The target is the Tat pathway signal sequence domain protein from Pseudomonadota.

Target sequence: MRRTFLRAVLMTGAAFVSLPFLGAPLAAHDFRAGDLVIDHPWTRAVGASAPTAAGYMVIRNTGAAPDRLVAAETPRAARVELHEMSVTDGIMRMRPIAGGIALPPGGEVRLAPGGLHLMLIGPQGGFEQGARVPVTLVFERAGRVAVELAVDAPGARGTGPHQGH

Starting binder sequence: MSLEERYRKFLAKMKRVDPELAASVPEMLAFPFFEKYEELKKDGVSQEEAFEKLRVSNREMKEEMAEELNQ

All structures and changes in binding described here were predicted by computer, and none was measured.

The first candidate carried Met28Gln, in binder helix 3, and predicted binding was reduced. The methionine had rested against Thr52 and Ala53 on a target strand, whereas the glutamine could not be placed reliably. The two side chains are similar in length, so the polar amide was probably a poor substitute for a nonpolar tip. The starting design remained the parent.

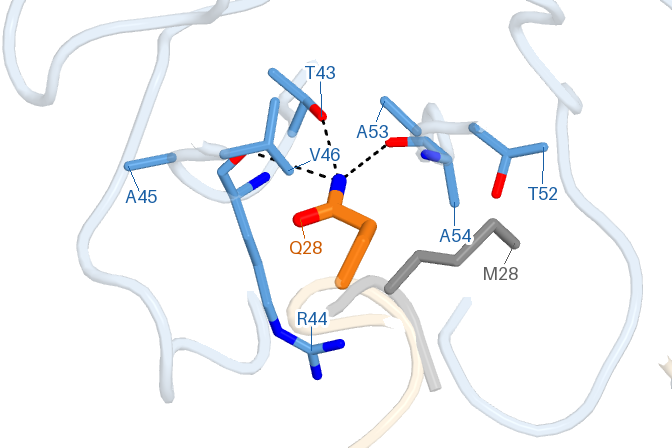
Met28Gln is shown with the old side chain in gray, the new one in orange, and target residues, including Thr52, Ala53 and Ala54, in blue. Throughout, dashed lines are the polar contacts of just the one model drawn; the text goes by what most predictions agree on, which may be fewer bonds.

Leu3Glu, in binder helix 1, made the modelled interaction stronger. Leucine had only grazed the target's loop residue Arg157, while glutamate lay against it and formed a salt bridge. Pairing opposite charges was the likely benefit, and this candidate became the parent.

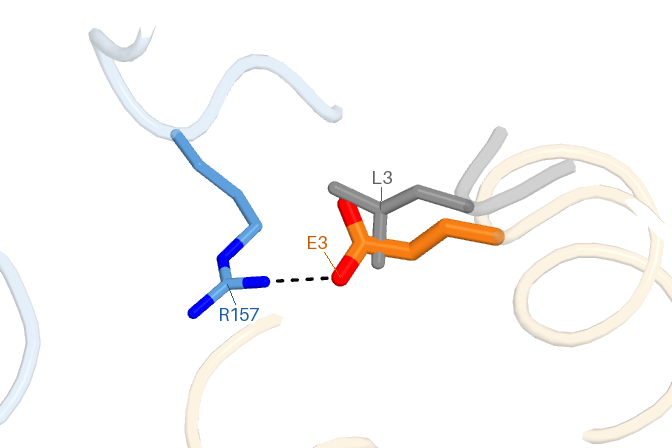
Leu3Glu is shown beside target Arg157.

With Glu27Pro + Met61Val, predicted binding was essentially unchanged. In helix 3, Glu27 had touched target Val46 and hydrogen bonded to the Gly47 backbone, but proline merely brushed Arg44. In helix 4, the shorter valine kept target Met85, Arg93 and Met94 but lost Met92. New packing by binder Glu60 and Glu64 may have offset the losses. Neither mutation was kept.

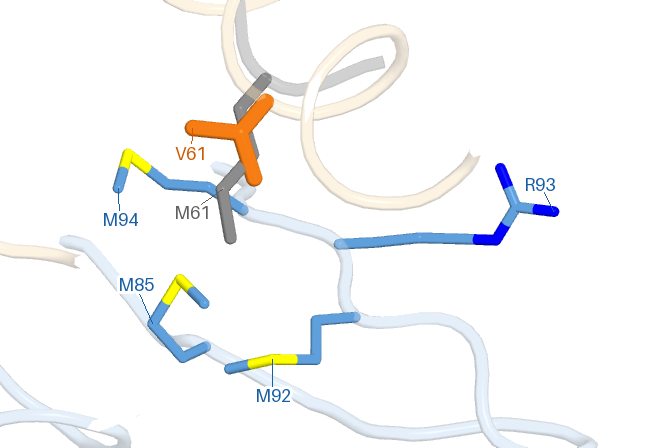
Met61Val is shown with target Met85, Met92, Arg93 and Met94.

Glu68Leu, in helix 4, left the modelled interaction about as strong as before and was set aside. Leucine preserved the backbone hydrogen bond to target Arg79 and the packing against His83 and Ile121. Removing the charge cost a salt bridge with Arg79 but also relieved a close approach to the target's negative Glu81, so the effects may have cancelled.

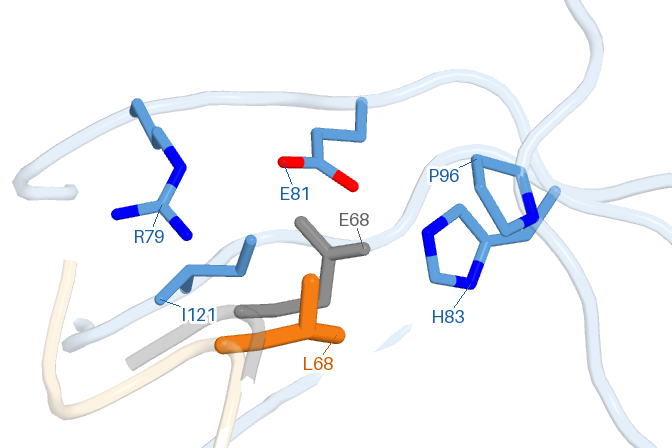
Glu68Leu is shown near target Arg79, Glu81, His83 and Ile121.

At the next position, Leu69Tyr reduced predicted binding and was dropped. Both side chains contacted target Ile121, and tyrosine added a hydrogen bond to the backbone of Pro51. These contacts did not explain the decline, though the larger ring may have been awkward to accommodate.

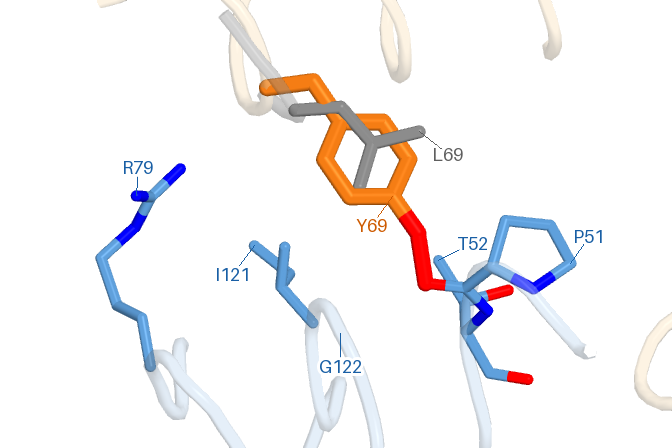
Leu69Tyr is shown with target Pro51, Thr52 and Ile121.

Leu29Val + Lys36Leu, both in helix 3, improved predicted binding and gave a new parent. Position 29 stayed at the fringe, near target Met85. Leu36 kept the lysine's contacts with target Val87 and Met92 and added Gly90, while binder Pro32 gained contact with Met92. An uncharged side chain plausibly suited this greasy patch better, although neither mutation was tested alone.

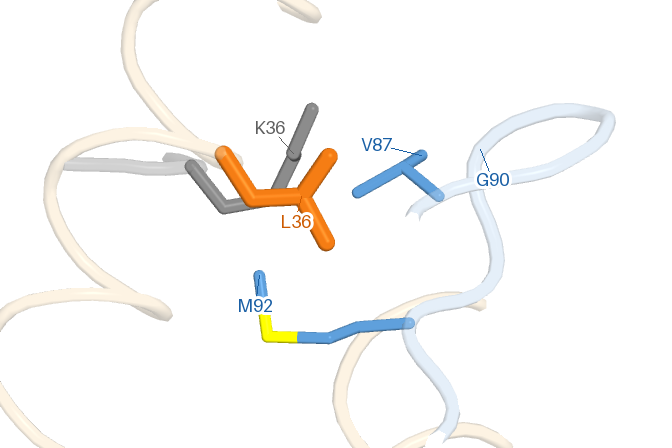
Lys36Leu is shown against target Val87, Gly90 and Met92.

After Pro32Gly, the modelled interaction got weaker, so proline was retained. Its ring in helix 3 had nestled against target Met85, Met92, Pro113 and Gly114, whereas glycine scarcely reached Met92. Losing that nonpolar surface was the likely cost, perhaps along with a more flexible backbone.

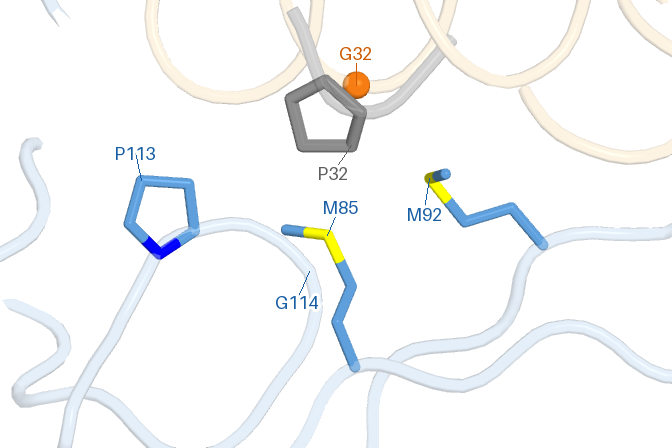
Pro32Gly is shown among target Met85, Met92, Pro113 and Gly114.

Tyr7Ser + Glu27Ile made little difference to predicted binding, and the parent stood. In helix 1, the small serine lost the tyrosine's contact with target Gly155. Position 27 traded target Val46 for Pro154, and binder Met28 picked up target Met119. The new nonpolar contacts may have made up for those removed.

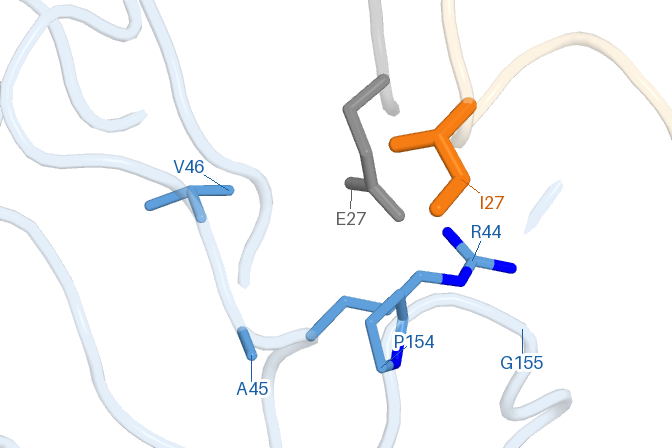
Glu27Ile is shown with target Val46, Pro154 and Gly155.

Met61Ile strengthened the modelled interaction and was carried forward. Isoleucine met the same target strand residues as methionine, namely Met92, Arg93 and Met94, so its partners alone did not explain the gain. A stiffer, branched side chain of similar size may have fitted them better. Elsewhere, binder Glu27 shifted toward target Pro154 and Gly155, and binder Glu3 lost its packing against target Arg157.

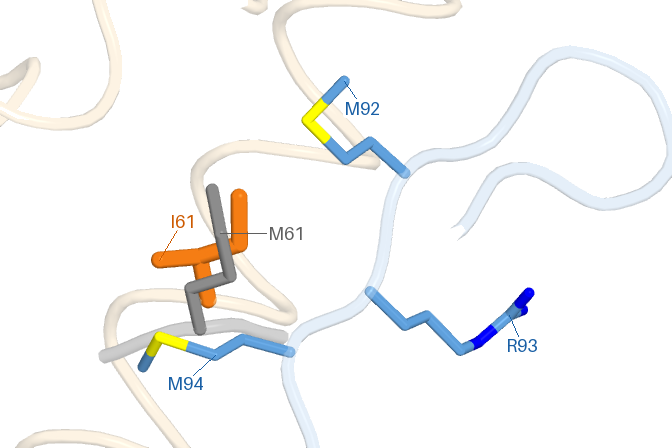
Met61Ile is shown alongside target Met92, Arg93 and Met94.

For Glu3Leu + Glu68Asp, predicted binding stayed about level. Glu3 had only marginal contact with target Arg157 in this parent, as did its replacement, which may be why the charge was not missed. Asp68 kept the backbone hydrogen bond to target Arg79 but lost the salt bridge, exchanged His83 for Ile121, and remained near the like charge of Glu81. The pair was not adopted.

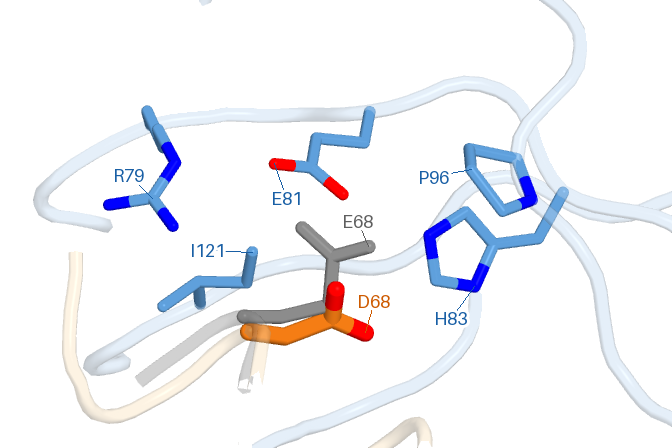
Glu68Asp is shown with target Arg79, Glu81, His83 and Ile121.

Glu35Leu + Val56Glu made the modelled interaction much stronger, and both entered the parent. In helix 3, Leu35 settled against target Pro113, which glutamate had hardly reached. In helix 4, Glu56 contacted target Ile91 just as valine had. Binder Tyr7 also regained target Gly155, and binder Glu27 returned to target Val46 and Gly47. Leucine against a proline ring was a plausible hydrophobic gain, but the two mutations' contributions could not be separated.

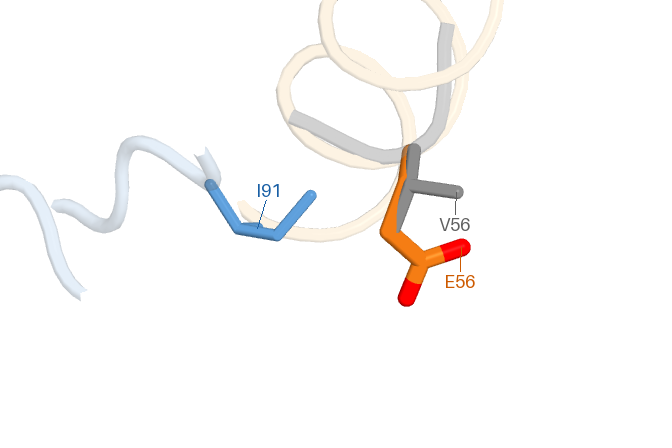
Val56Glu is shown next to target Ile91.

Met28Leu + Leu36Tyr lowered predicted binding and was discarded. Met28 had spanned target Thr52, Ala53 and Ala54, but leucine reached only Ala54, suggesting that shape mattered as well as hydrophobicity. Tyr36 kept target Val87 and Met92 and added a hydrogen bond to the Gly90 backbone, yet binder Lys53 lost its hold on target Asp89 and Gly90. Either mutation could have been responsible.

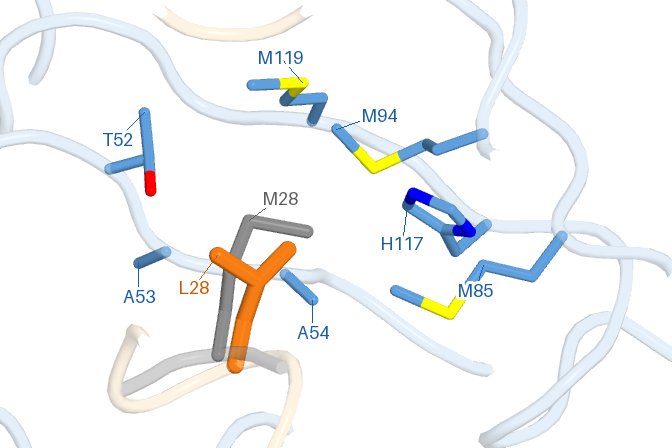
Met28Leu is shown with target Thr52, Ala53, Ala54 and their neighbours.

With Glu4Leu + Met28Ser, the modelled interaction became far weaker, and the parent was kept. Position 4 in helix 1 only skimmed target Pro154 and Gly155 in either form. Ser28 hydrogen bonded to target Thr52 and touched Ala53, but no longer reached Ala54. Shrinking the methionine seemed the likelier cause, although an effect of Glu4Leu could not be excluded.

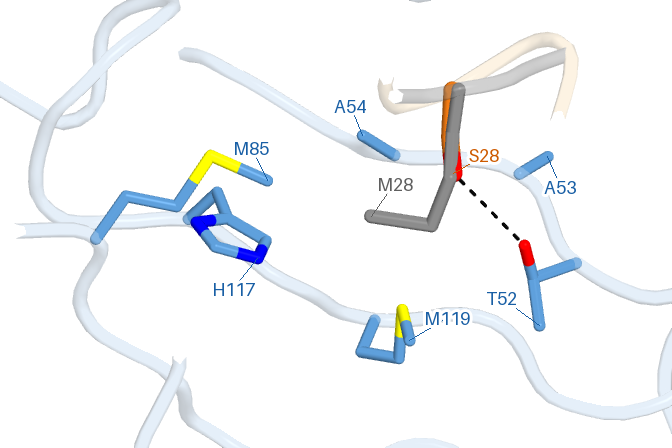
Met28Ser is shown near target Thr52, Ala53 and Ala54.

Glu3Asp + Phe31Trp reduced predicted binding. Aspartate, one carbon shorter than glutamate, lost the salt bridge to target Arg157 that this parent had. In helix 3, Phe31 had lain against target Arg44, Pro113 and Arg157, while the bulkier tryptophan kept only Arg157. Both insufficient reach and excess bulk may have contributed, and neither mutation was retained.

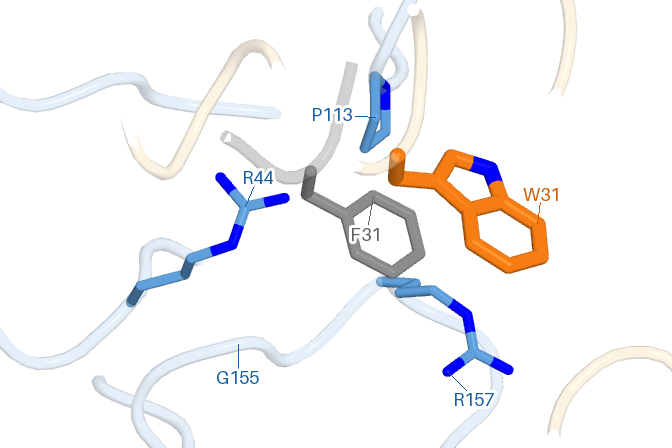
Phe31Trp is shown among target Arg44, Pro113, Gly155 and Arg157.

The candidate Glu3Asp + Leu35Phe also gave a weaker modelled interaction and was passed over. Asp3 again failed to pair with target Arg157, and Phe35 contacted target Gln163 instead of Pro113. The aromatic ring may have been too large for the leucine's place, but Glu3Asp, shared with the previous candidate, could have accounted for both declines.

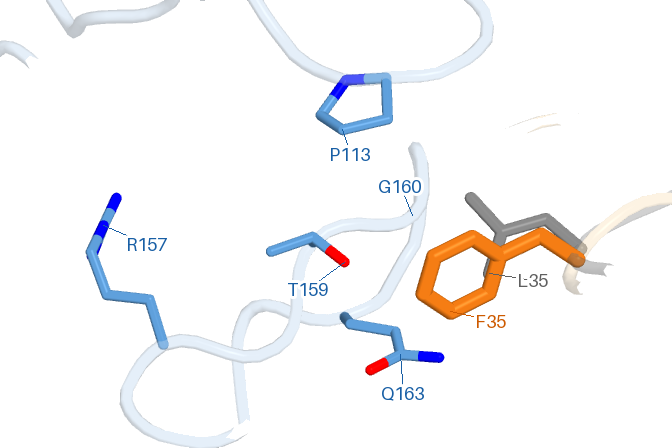
Leu35Phe is shown with target Pro113, Arg157 and Gln163.

Under Tyr7His + Leu40Asn, predicted binding fell, leaving the parent in place. His7 contacted target Arg157 rather than Gly155. In helix 3, Asn40 hydrogen bonded to the backbone of target Gly90, which leucine had only brushed. Meanwhile, binder Glu27 lost target Val46 and Gly47, and binder Met28 lost target Thr52. Those losses may have outweighed the new contacts.

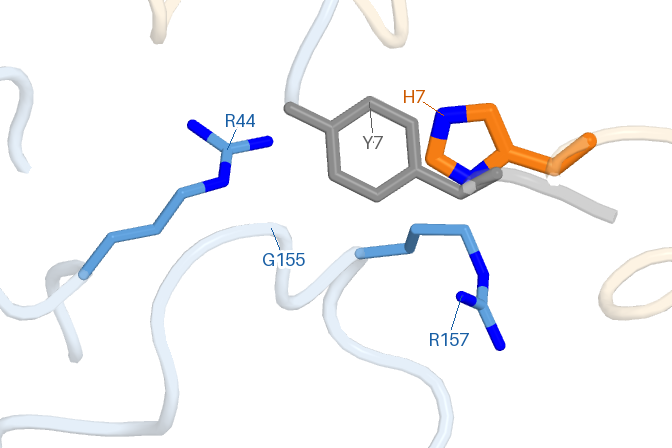
Tyr7His is shown beside target Arg44, Gly155 and Arg157.

Met28Asp + Phe31Ile weakened the modelled interaction and was not kept. Asp28 formed a salt bridge with target Arg44 and a hydrogen bond to Tyr56, but gave up the packing along Thr52, Ala53 and Ala54. Ile31 held target Arg157 while losing Arg44 and Pro113. The new polar bonds apparently did not repay the packing lost at both positions.

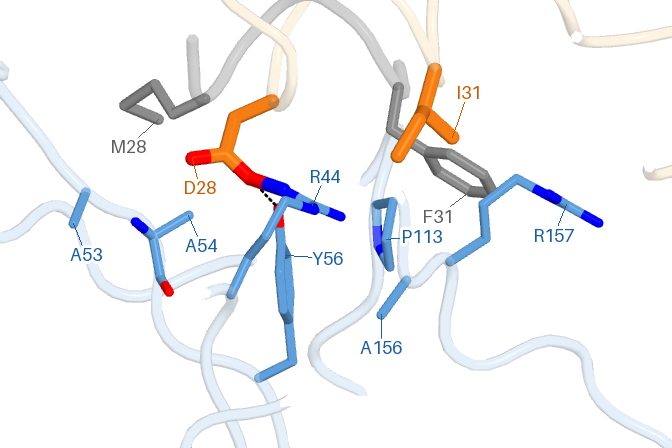
Met28Asp + Phe31Ile is shown with target Arg44, Tyr56, Pro113 and Arg157.

With Glu3Leu + Met28Asp, predicted binding was reduced, so the parent stayed. Leu3 lost the salt bridge to target Arg157, although binder Glu4 formed one instead. Asp28 again bonded to target Arg44 and Tyr56, and kept only Ala54 of the methionine's partners. Its effect was not isolated, but the cost of stripping water from a charged group may have contributed.

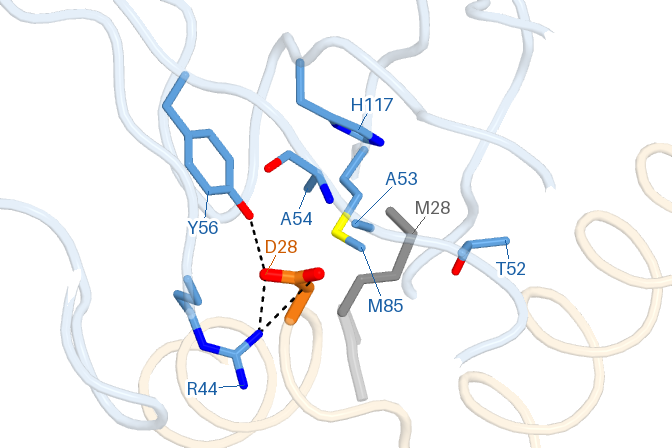
Met28Asp is shown near target Arg44, Ala54 and Tyr56.

The best design overall was the parent established by Glu35Leu + Val56Glu. It carried Leu3Glu + Leu29Val + Glu35Leu + Lys36Leu + Val56Glu + Met61Ile, and its predicted binding was greatly improved over the start.

Final binder sequence: MSEEERYRKFLAKMKRVDPELAASVPEMVAFPFFLLYEELKKDGVSQEEAFEKLRESNREIKEEMAEELNQ

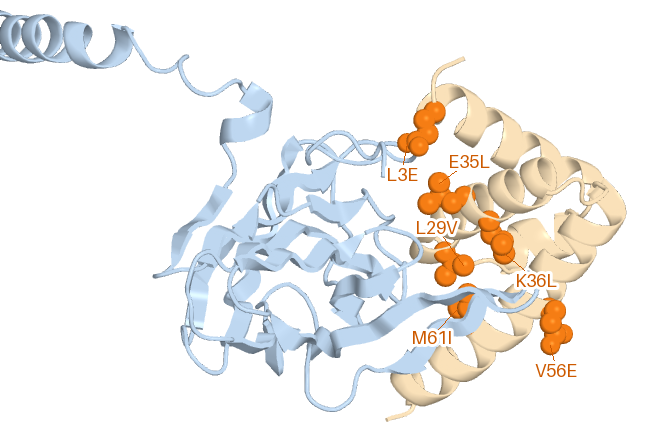
The final complex is shown with the target in pale blue, the binder in pale orange, and the side chains that differ from the start as orange spheres.

Taken together, the predictions favored well-fitted nonpolar side chains along binder helix 3: a long, flexible Met28 across target Thr52 to Ala54, Phe31 against target Arg44, Pro113 and Arg157, and Pro32 against target Met85 and Met92. Leu35 on target Pro113 and Leu36 on target Val87 and Met92 completed this face, though each arrived with a second mutation. On helix 4 they favored Ile61 against the target strand from Met92 to Met94, with binder Lys53, Ser57 and Met65 supplying contacts that were never tested by mutation. On helix 1 they favored Glu3, an acid long enough to reach target Arg157.

Binder positions 27 and 68 appeared tolerant of change. The predictions disfavored glutamine at 28, glycine at 32 and tyrosine at 69. With less certainty, because the mutations came in pairs, they also disfavored leucine, serine or aspartate at 28, aspartate at 3, tryptophan or isoleucine at 31, and aromatic rings at 35 or 36. In general, they favored preserving close nonpolar packing over trading it for an extra hydrogen bond or salt bridge.